Substitutions in a nanobody against a PEGA domain-containing protein

Target sequence: MLLQILPNPGGDPETFDLTFNVTDADGAVEGASVTVDNKTCTTGSAGCCTIKGVAKGEQTVVVSKTGYNDYSSSITVSANDTVSVVLTKG

Starting nanobody: EVQLVESGGGLVQAGGSLRLSCAASGSIGSIVFMGWYRQAPGKQRVVVASIDNKGNPFYSNSVKGRFTISRDNAKNTVYLQMNSLKPEDTAVYYCWLHDIDNNEYWGQGTQVTVSS

The predicted pose of the binder on its target:
């Protein structure tokens, strides 16, 4: 019986799209800067923005806006996903 | 190209209930968040509720426990069940969505009036 060479199903790095929703005690936070994997988006009027192409694995989420305490947290990126962030005023 | 159509608004007495619906159509990317804002006369538009594509909701403190948001991903439709309505809930309610490509779309609004 001949041994068949099967394709390797792994190989290429994977990336995923993350959509952030940034809020404070009063609701949605517009104009917040979200950075992950050296890519940045700015939240719109509903407090959301999307960063496309975030590398799989452990990533640091940084969120900032003037008048708010800076936010920094680790996430594990393994699929397209949503990330909820709560900011506190400084 | 993208249209959001709200329905279900109207006049209701305090303590009553209404259910809002908003259907999205057109050339839409994958919808990530859908939700509702409202604008009372002379006031700024404020968030009411939102819901992500996995069904995780967010509610403003003013409506928490009284309103329930839900969505039907197959129909690109978001719903807002409004119970225990108060005169303070009187506003134009606007549907909105945010897609995976960072596009944001808004409906034209539906009036909700709660009489005492």

The target comes from an unclassified Caudoviricetes virus. The site spans strand residues Asp17, Thr19, Asn21, Thr23, Gly47 to Thr50, Lys52, Asp81 and Thr82, with loop residues Ala25 to Ala28, Ser45 and Ala46. The nanobody meets it with all three CDRs and part of its framework. Numbering is sequential along each chain, with no antibody scheme applied. All structures and binding effects here are computed, not measured. Each round makes one substitution in the running best, initially the starting nanobody.

Round 1 changes Asp52 to Ser in CDR2. The bottom line is poorer predicted binding. Aspartate packs against the target's Thr82 and hydrogen bonds to it. The shorter serine keeps the packing but loses the bond, which may be part of the cost.

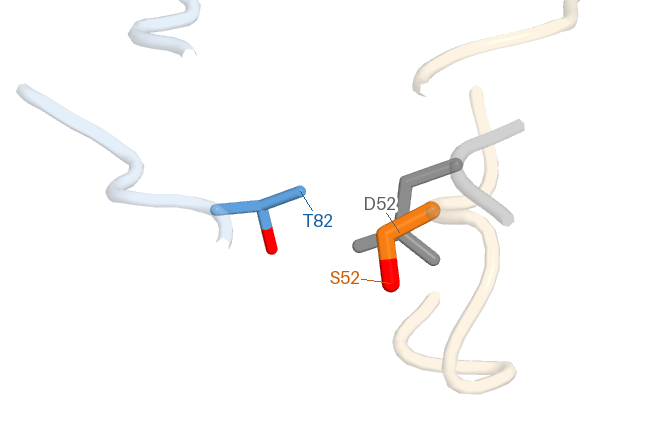
Asp52 to Ser beside Thr82, with the old side chain in gray, the new one in orange and the target in blue. In every panel, a dashed line is a polar contact in that particular model; the description keeps to bonds found in a majority of the models.

Round 2 changes Phe33 to Asn in CDR1. Predicted affinity is reduced. The ring lies against the target's Thr19, Asn21, Cys48 and Thr82, whereas asparagine only grazes Thr19 and Cys48. The pose shifts, giving CDR3 new contacts while the nanobody's Tyr37, Val47 and Asp52 lose some. A small polar group seems a poor replacement for that broad face.

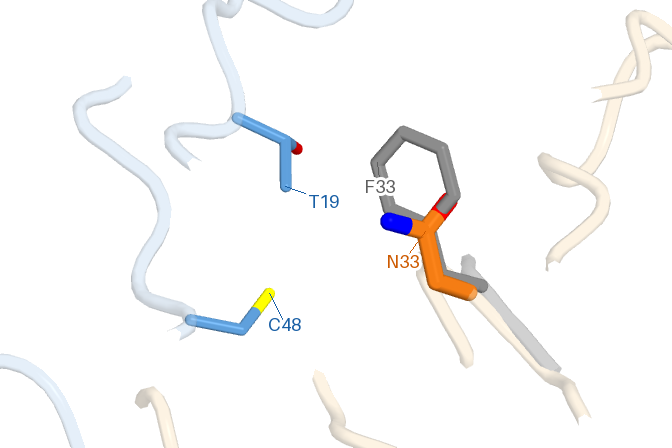
Phe33 to Asn near target Thr19 and Cys48, with the old binder superimposed on the new pose.

Round 3 changes His98 to Ser in CDR3. For binding, this is predicted to be very harmful. Histidine packs against the target's Cys48 and Cys49 and hydrogen bonds to its Thr50. The serine variant has no reliable pose to inspect, but it plausibly lacks the size to do both jobs.

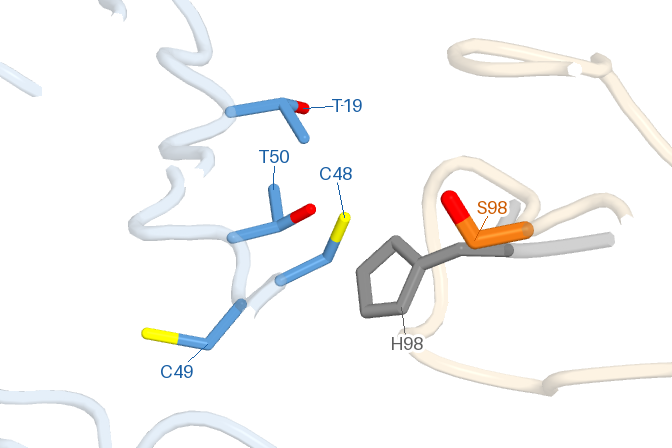
His98 to Ser with target Thr19, Cys48, Cys49 and Thr50.

Round 4 changes Ser50 to Lys in CDR2. Against the target, this variant is predicted to perform far better than the running best. Serine hardly reaches the target's Asn21. Lysine packs against Asn21 and Cys48 and hydrogen bonds to Asn21 and the Ala46 backbone. Its length and terminal amine apparently let it bridge strand and loop, outweighing the hydrogen bonds that the nanobody's Tyr37 and Glu104 lose at Ser45 and Ala46. Lys50 is carried forward.

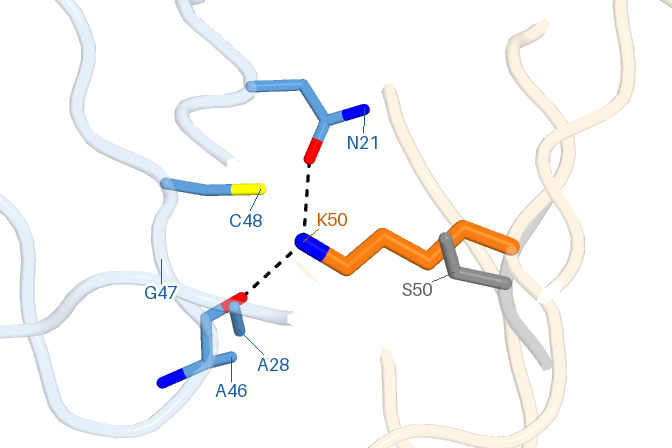
Ser50 to Lys among target Asn21, Ala46 and Cys48.

Round 5 changes Phe33 to Ile. The modelled variant is a much weaker binder than the running best. Isoleucine still packs against the target's Thr19, Asn21 and Cys48 but misses Thr82, and the nanobody's Asp52 loses its hydrogen bond to that threonine. Taken with round 2, this suggests that the ring's breadth matters and hydrophobicity alone is not enough.

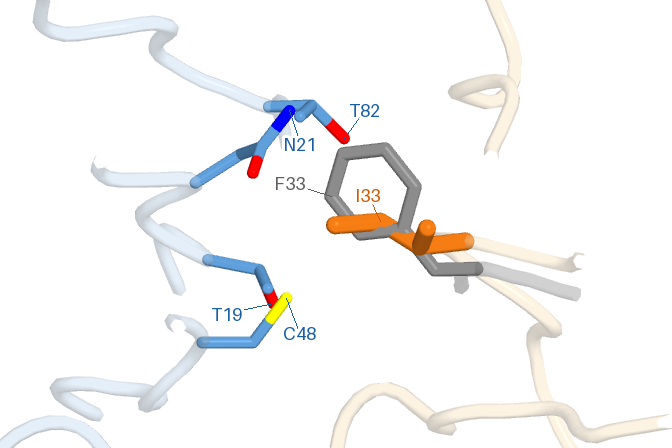
Phe33 to Ile with target Thr19, Asn21, Cys48 and Thr82.

Round 6 changes Asp101 to Ser in CDR3. The computed association is strongly disfavored relative to the running best. Aspartate forms a salt bridge with the target's Lys52, which neutral serine cannot do. No dependable pose emerges, so blaming the lost charge pair is an inference.

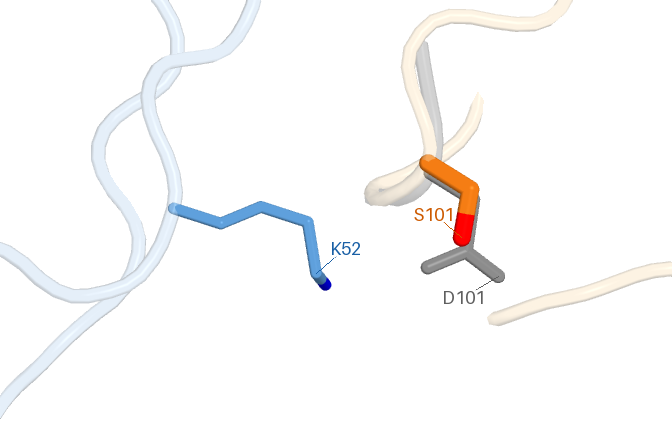
Asp101 to Ser near target Lys52.

Round 7 changes Asn102 to Tyr in CDR3. The bottom line is much poorer predicted binding. Asparagine sits against the target's Cys49 and Thr50 and hydrogen bonds to the Thr50 backbone. The tyrosine variant cannot be placed with confidence, perhaps because a large ring cannot reproduce the amide's close fit.

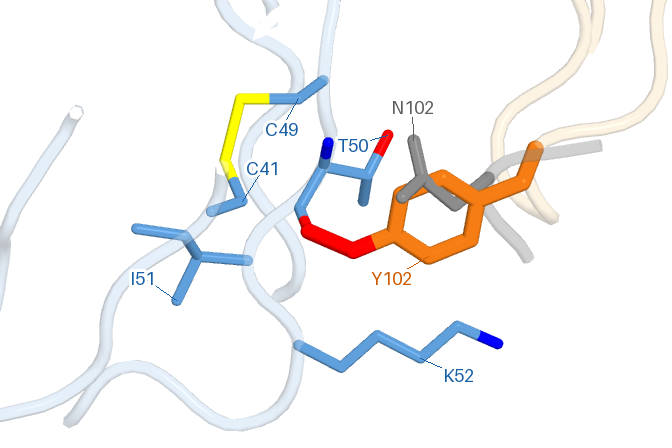
Asn102 to Tyr with target Cys41, Cys49, Thr50 and Lys52.

Round 8 changes Asp52 to Glu. Predicted affinity is sharply reduced. Glutamate keeps both the packing and the hydrogen bond at the target's Thr82, but its extra methylene brings the negative charge close to the target's Asp81. Repulsion is a likely contributor.

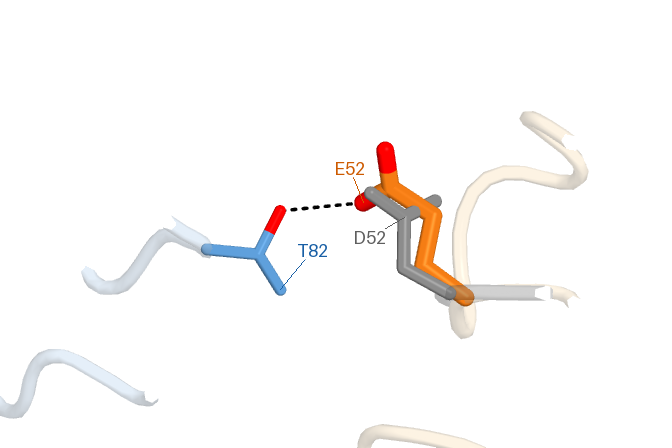
Asp52 to Glu beside target Thr82.

Round 9 changes Trp96 to Ile in CDR3. For binding, the prediction is that this does great harm. Tryptophan covers the target's Ala46 and Cys48, and isoleucine reaches only Ala46. The nanobody's Phe33, Asp52 and His98 also lose packing, although Ile100 and Glu104 gain contacts. The large indole may both cover the target and help seat its neighbors.

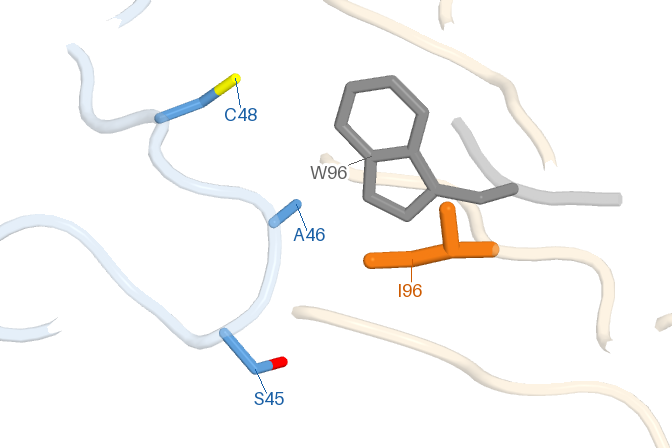
Trp96 to Ile with target Ser45, Ala46 and Cys48.

Round 10 changes Asn102 to Gln. Against the target, this variant is expected to perform far worse than the running best. Glutamine offers the same amide one carbon farther out, yet yields no trustworthy pose. The hydrogen bond to the target's Thr50 backbone may depend on asparagine's exact reach.

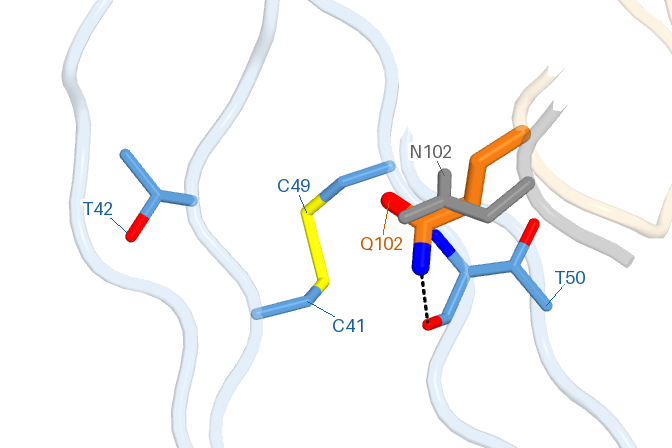
Asn102 to Gln with target Cys41, Thr42, Cys49 and Thr50.

Round 11 changes Asp99 to Gly in CDR3. This variant is predicted to be a much weaker binder than the running best. Both residues only brush the target's Thr50, and the nanobody's Val47 loses its packing on Gly27. These contacts do not explain so large a drop. Aspartate may help maintain the shape of the loop.

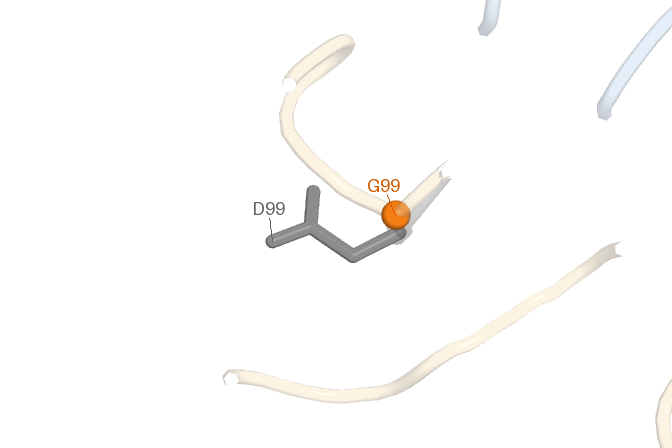
Asp99 to Gly, with no target residue near enough to be drawn.

Round 12 changes Asn102 to Gly. The modelled association is heavily disfavored relative to the running best. Glycine makes only slight contact with the target's Thr50, giving up the backbone hydrogen bond and the packing on Cys49. Since larger, longer and smaller residues all fare badly, the position appears to need a short amide.

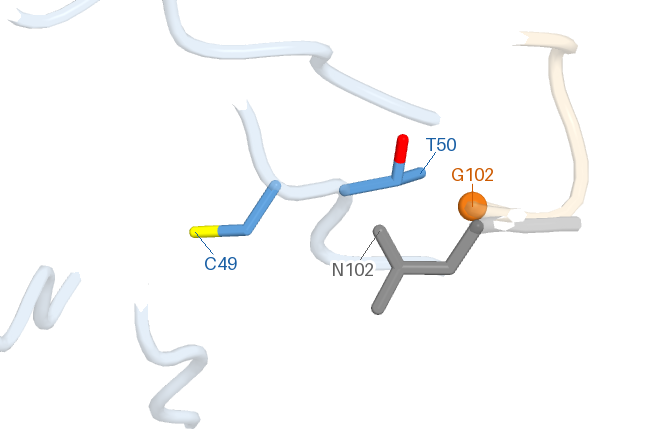
Asn102 to Gly beside target Cys49 and Thr50.

Round 13 changes Asp52 to Asn. The bottom line is poorer computed binding. Asparagine retains the hydrogen bond and packing at the target's Thr82, so the contacts do not account for the result. Across serine, glutamate and asparagine, the simplest reading is that both aspartate's charge and its length matter.

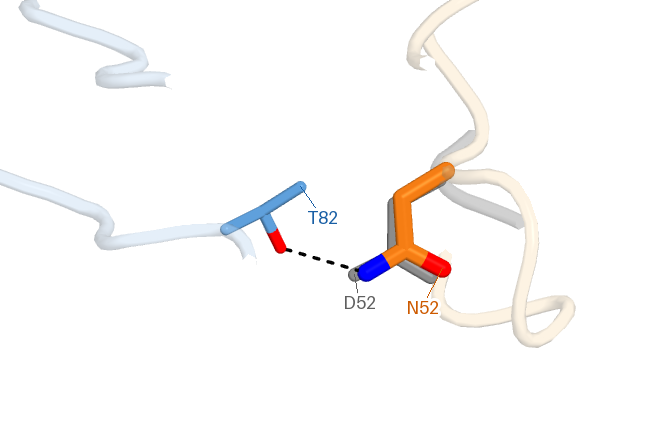
Asp52 to Asn beside target Thr82.

Round 14 changes Asp99 to Tyr. Predicted affinity is greatly reduced. Like aspartate, tyrosine scarcely meets the target's Thr50, but its neighbors change. The Ile100 backbone gains a hydrogen bond to Thr50, while His98 loses its packing on the target's Cys49 and Asp101 loses its salt bridge to Lys52. As with glycine, a disturbed CDR3 is a plausible cause.

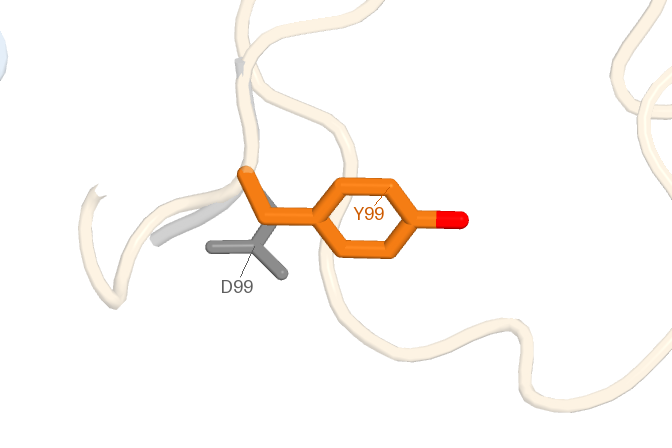
Asp99 to Tyr, with no target residue within drawing range.

Round 15 changes Val32 to Pro in CDR1. For binding, this is predicted to be beneficial. Both residues pack against the target's Thr19, and the nanobody's Val47 loses its contact with Gly27, so the contacts leave the gain unexplained. Proline restricts the backbone and may hold CDR1 in a suitable shape. Pro32 is carried forward.

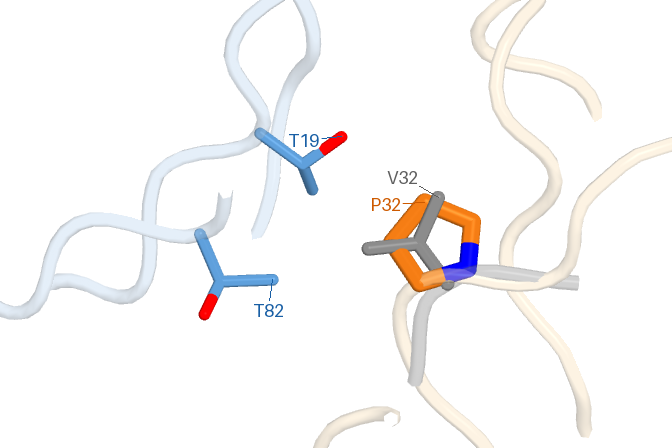
Val32 to Pro with target Thr19 and Thr82.

Round 16 changes Phe58 to Trp in CDR2. Against the target, this variant is expected to perform better than the running best. Phenylalanine, which lay on the target's Thr23 at the start, by now packs against Asn21 and Ser84. Tryptophan rests on Thr23 and Gly27 instead. Glycine leaves its backbone exposed, which probably suits a broad, flat ring. Trp58 is carried forward.

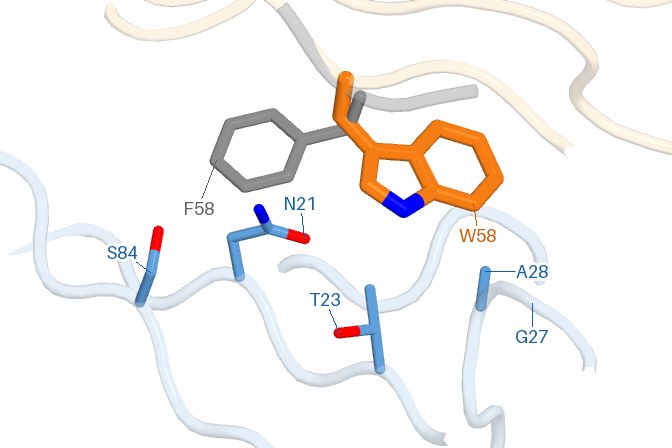
Phe58 to Trp among target Asn21, Thr23, Gly27 and Ser84.

Round 17 changes Ile100 to Phe in CDR3. In predicted binding, this variant is about the same as the running best. Isoleucine packs against the target's Asp17. Phenylalanine adds Thr19, Asn80 and Asp81, and its backbone hydrogen bonds to the target's Lys52. The nanobody's Lys54 also gains a hydrogen bond to Thr82, but its Asp101 now lies near the like-charged Asp17, which may cancel the gains. Ile100 stays.

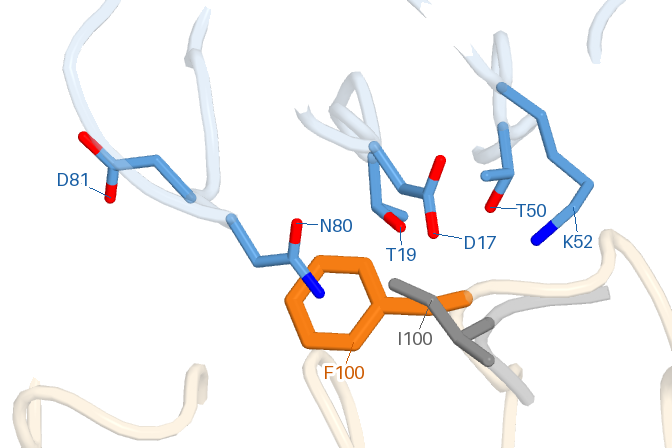
Ile100 to Phe with target Asp17, Thr19, Lys52, Asn80 and Asp81.

Round 18 changes Asp101 to Thr. The predicted association is strongly disfavored relative to the running best. The salt bridge to the target's Lys52 gives way to a glancing contact, and the nanobody's Val47 loses its packing on Ala46. As in round 6, a hydroxyl seems unable to replace the negative charge.

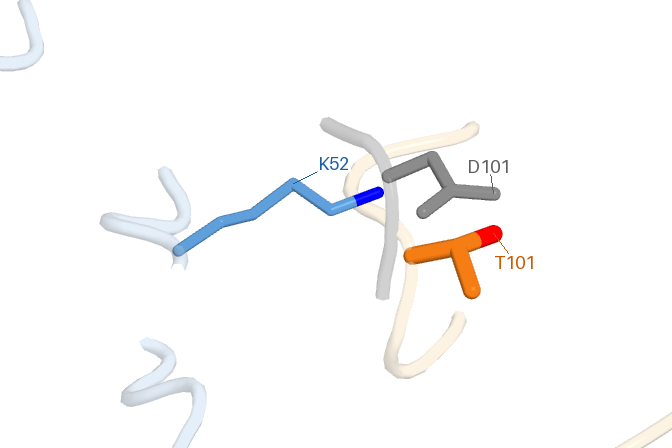
Asp101 to Thr near target Lys52.

The best design overall is the one from round 16, carrying Ser50 to Lys, Val32 to Pro and Phe58 to Trp. It is predicted to bind far better than the starting nanobody, and its interface is modelled with confidence.

Final nanobody: EVQLVESGGGLVQAGGSLRLSCAASGSIGSIPFMGWYRQAPGKQRVVVAKIDNKGNPWYSNSVKGRFTISRDNAKNTVYLQMNSLKPEDTAVYYCWLHDIDNNEYWGQGTQVTVSS

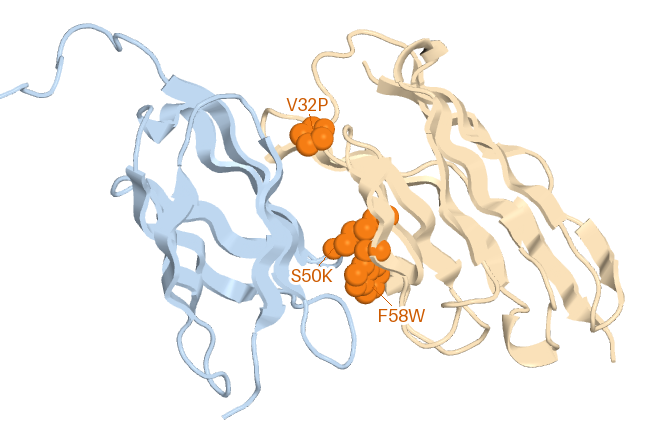
The whole final complex, with the target in pale blue, the binder in pale orange and the side chains that differ from the start as orange spheres.

The predictions favor a binder that surrounds the target's Cys48 with rings: Phe33 stretching across Thr19, Asn21 and Thr82, Trp96 extending to Ala46, and His98 covering Cys49 while hydrogen bonding to Thr50. They also favor tryptophan at binder position 58, over Thr23 and Gly27, and proline at position 32, against Thr19.

Among the polar contacts, length appears to matter as much as chemistry. Binder position 50 does best with the long lysine donating hydrogen bonds to Asn21 and the Ala46 backbone, the largest predicted gain. Position 52 prefers aspartate at Thr82, position 101 an acid facing the target's Lys52, and position 102 asparagine at the Thr50 backbone. Position 100 accepts either isoleucine or phenylalanine. The binder's Lys54 pairs with Asp81 and its Tyr37 with Ser45 and Ala46, though neither is varied.

The predictions argue against shrinking the rings around Cys48, neutralizing Asp52 or Asp101, changing the reach of Asn102, or extending an acid toward the target's Asp81. They also favor keeping the binder's Asp99, whose side chain has little to do with the target directly but may support the CDR3 residues that do.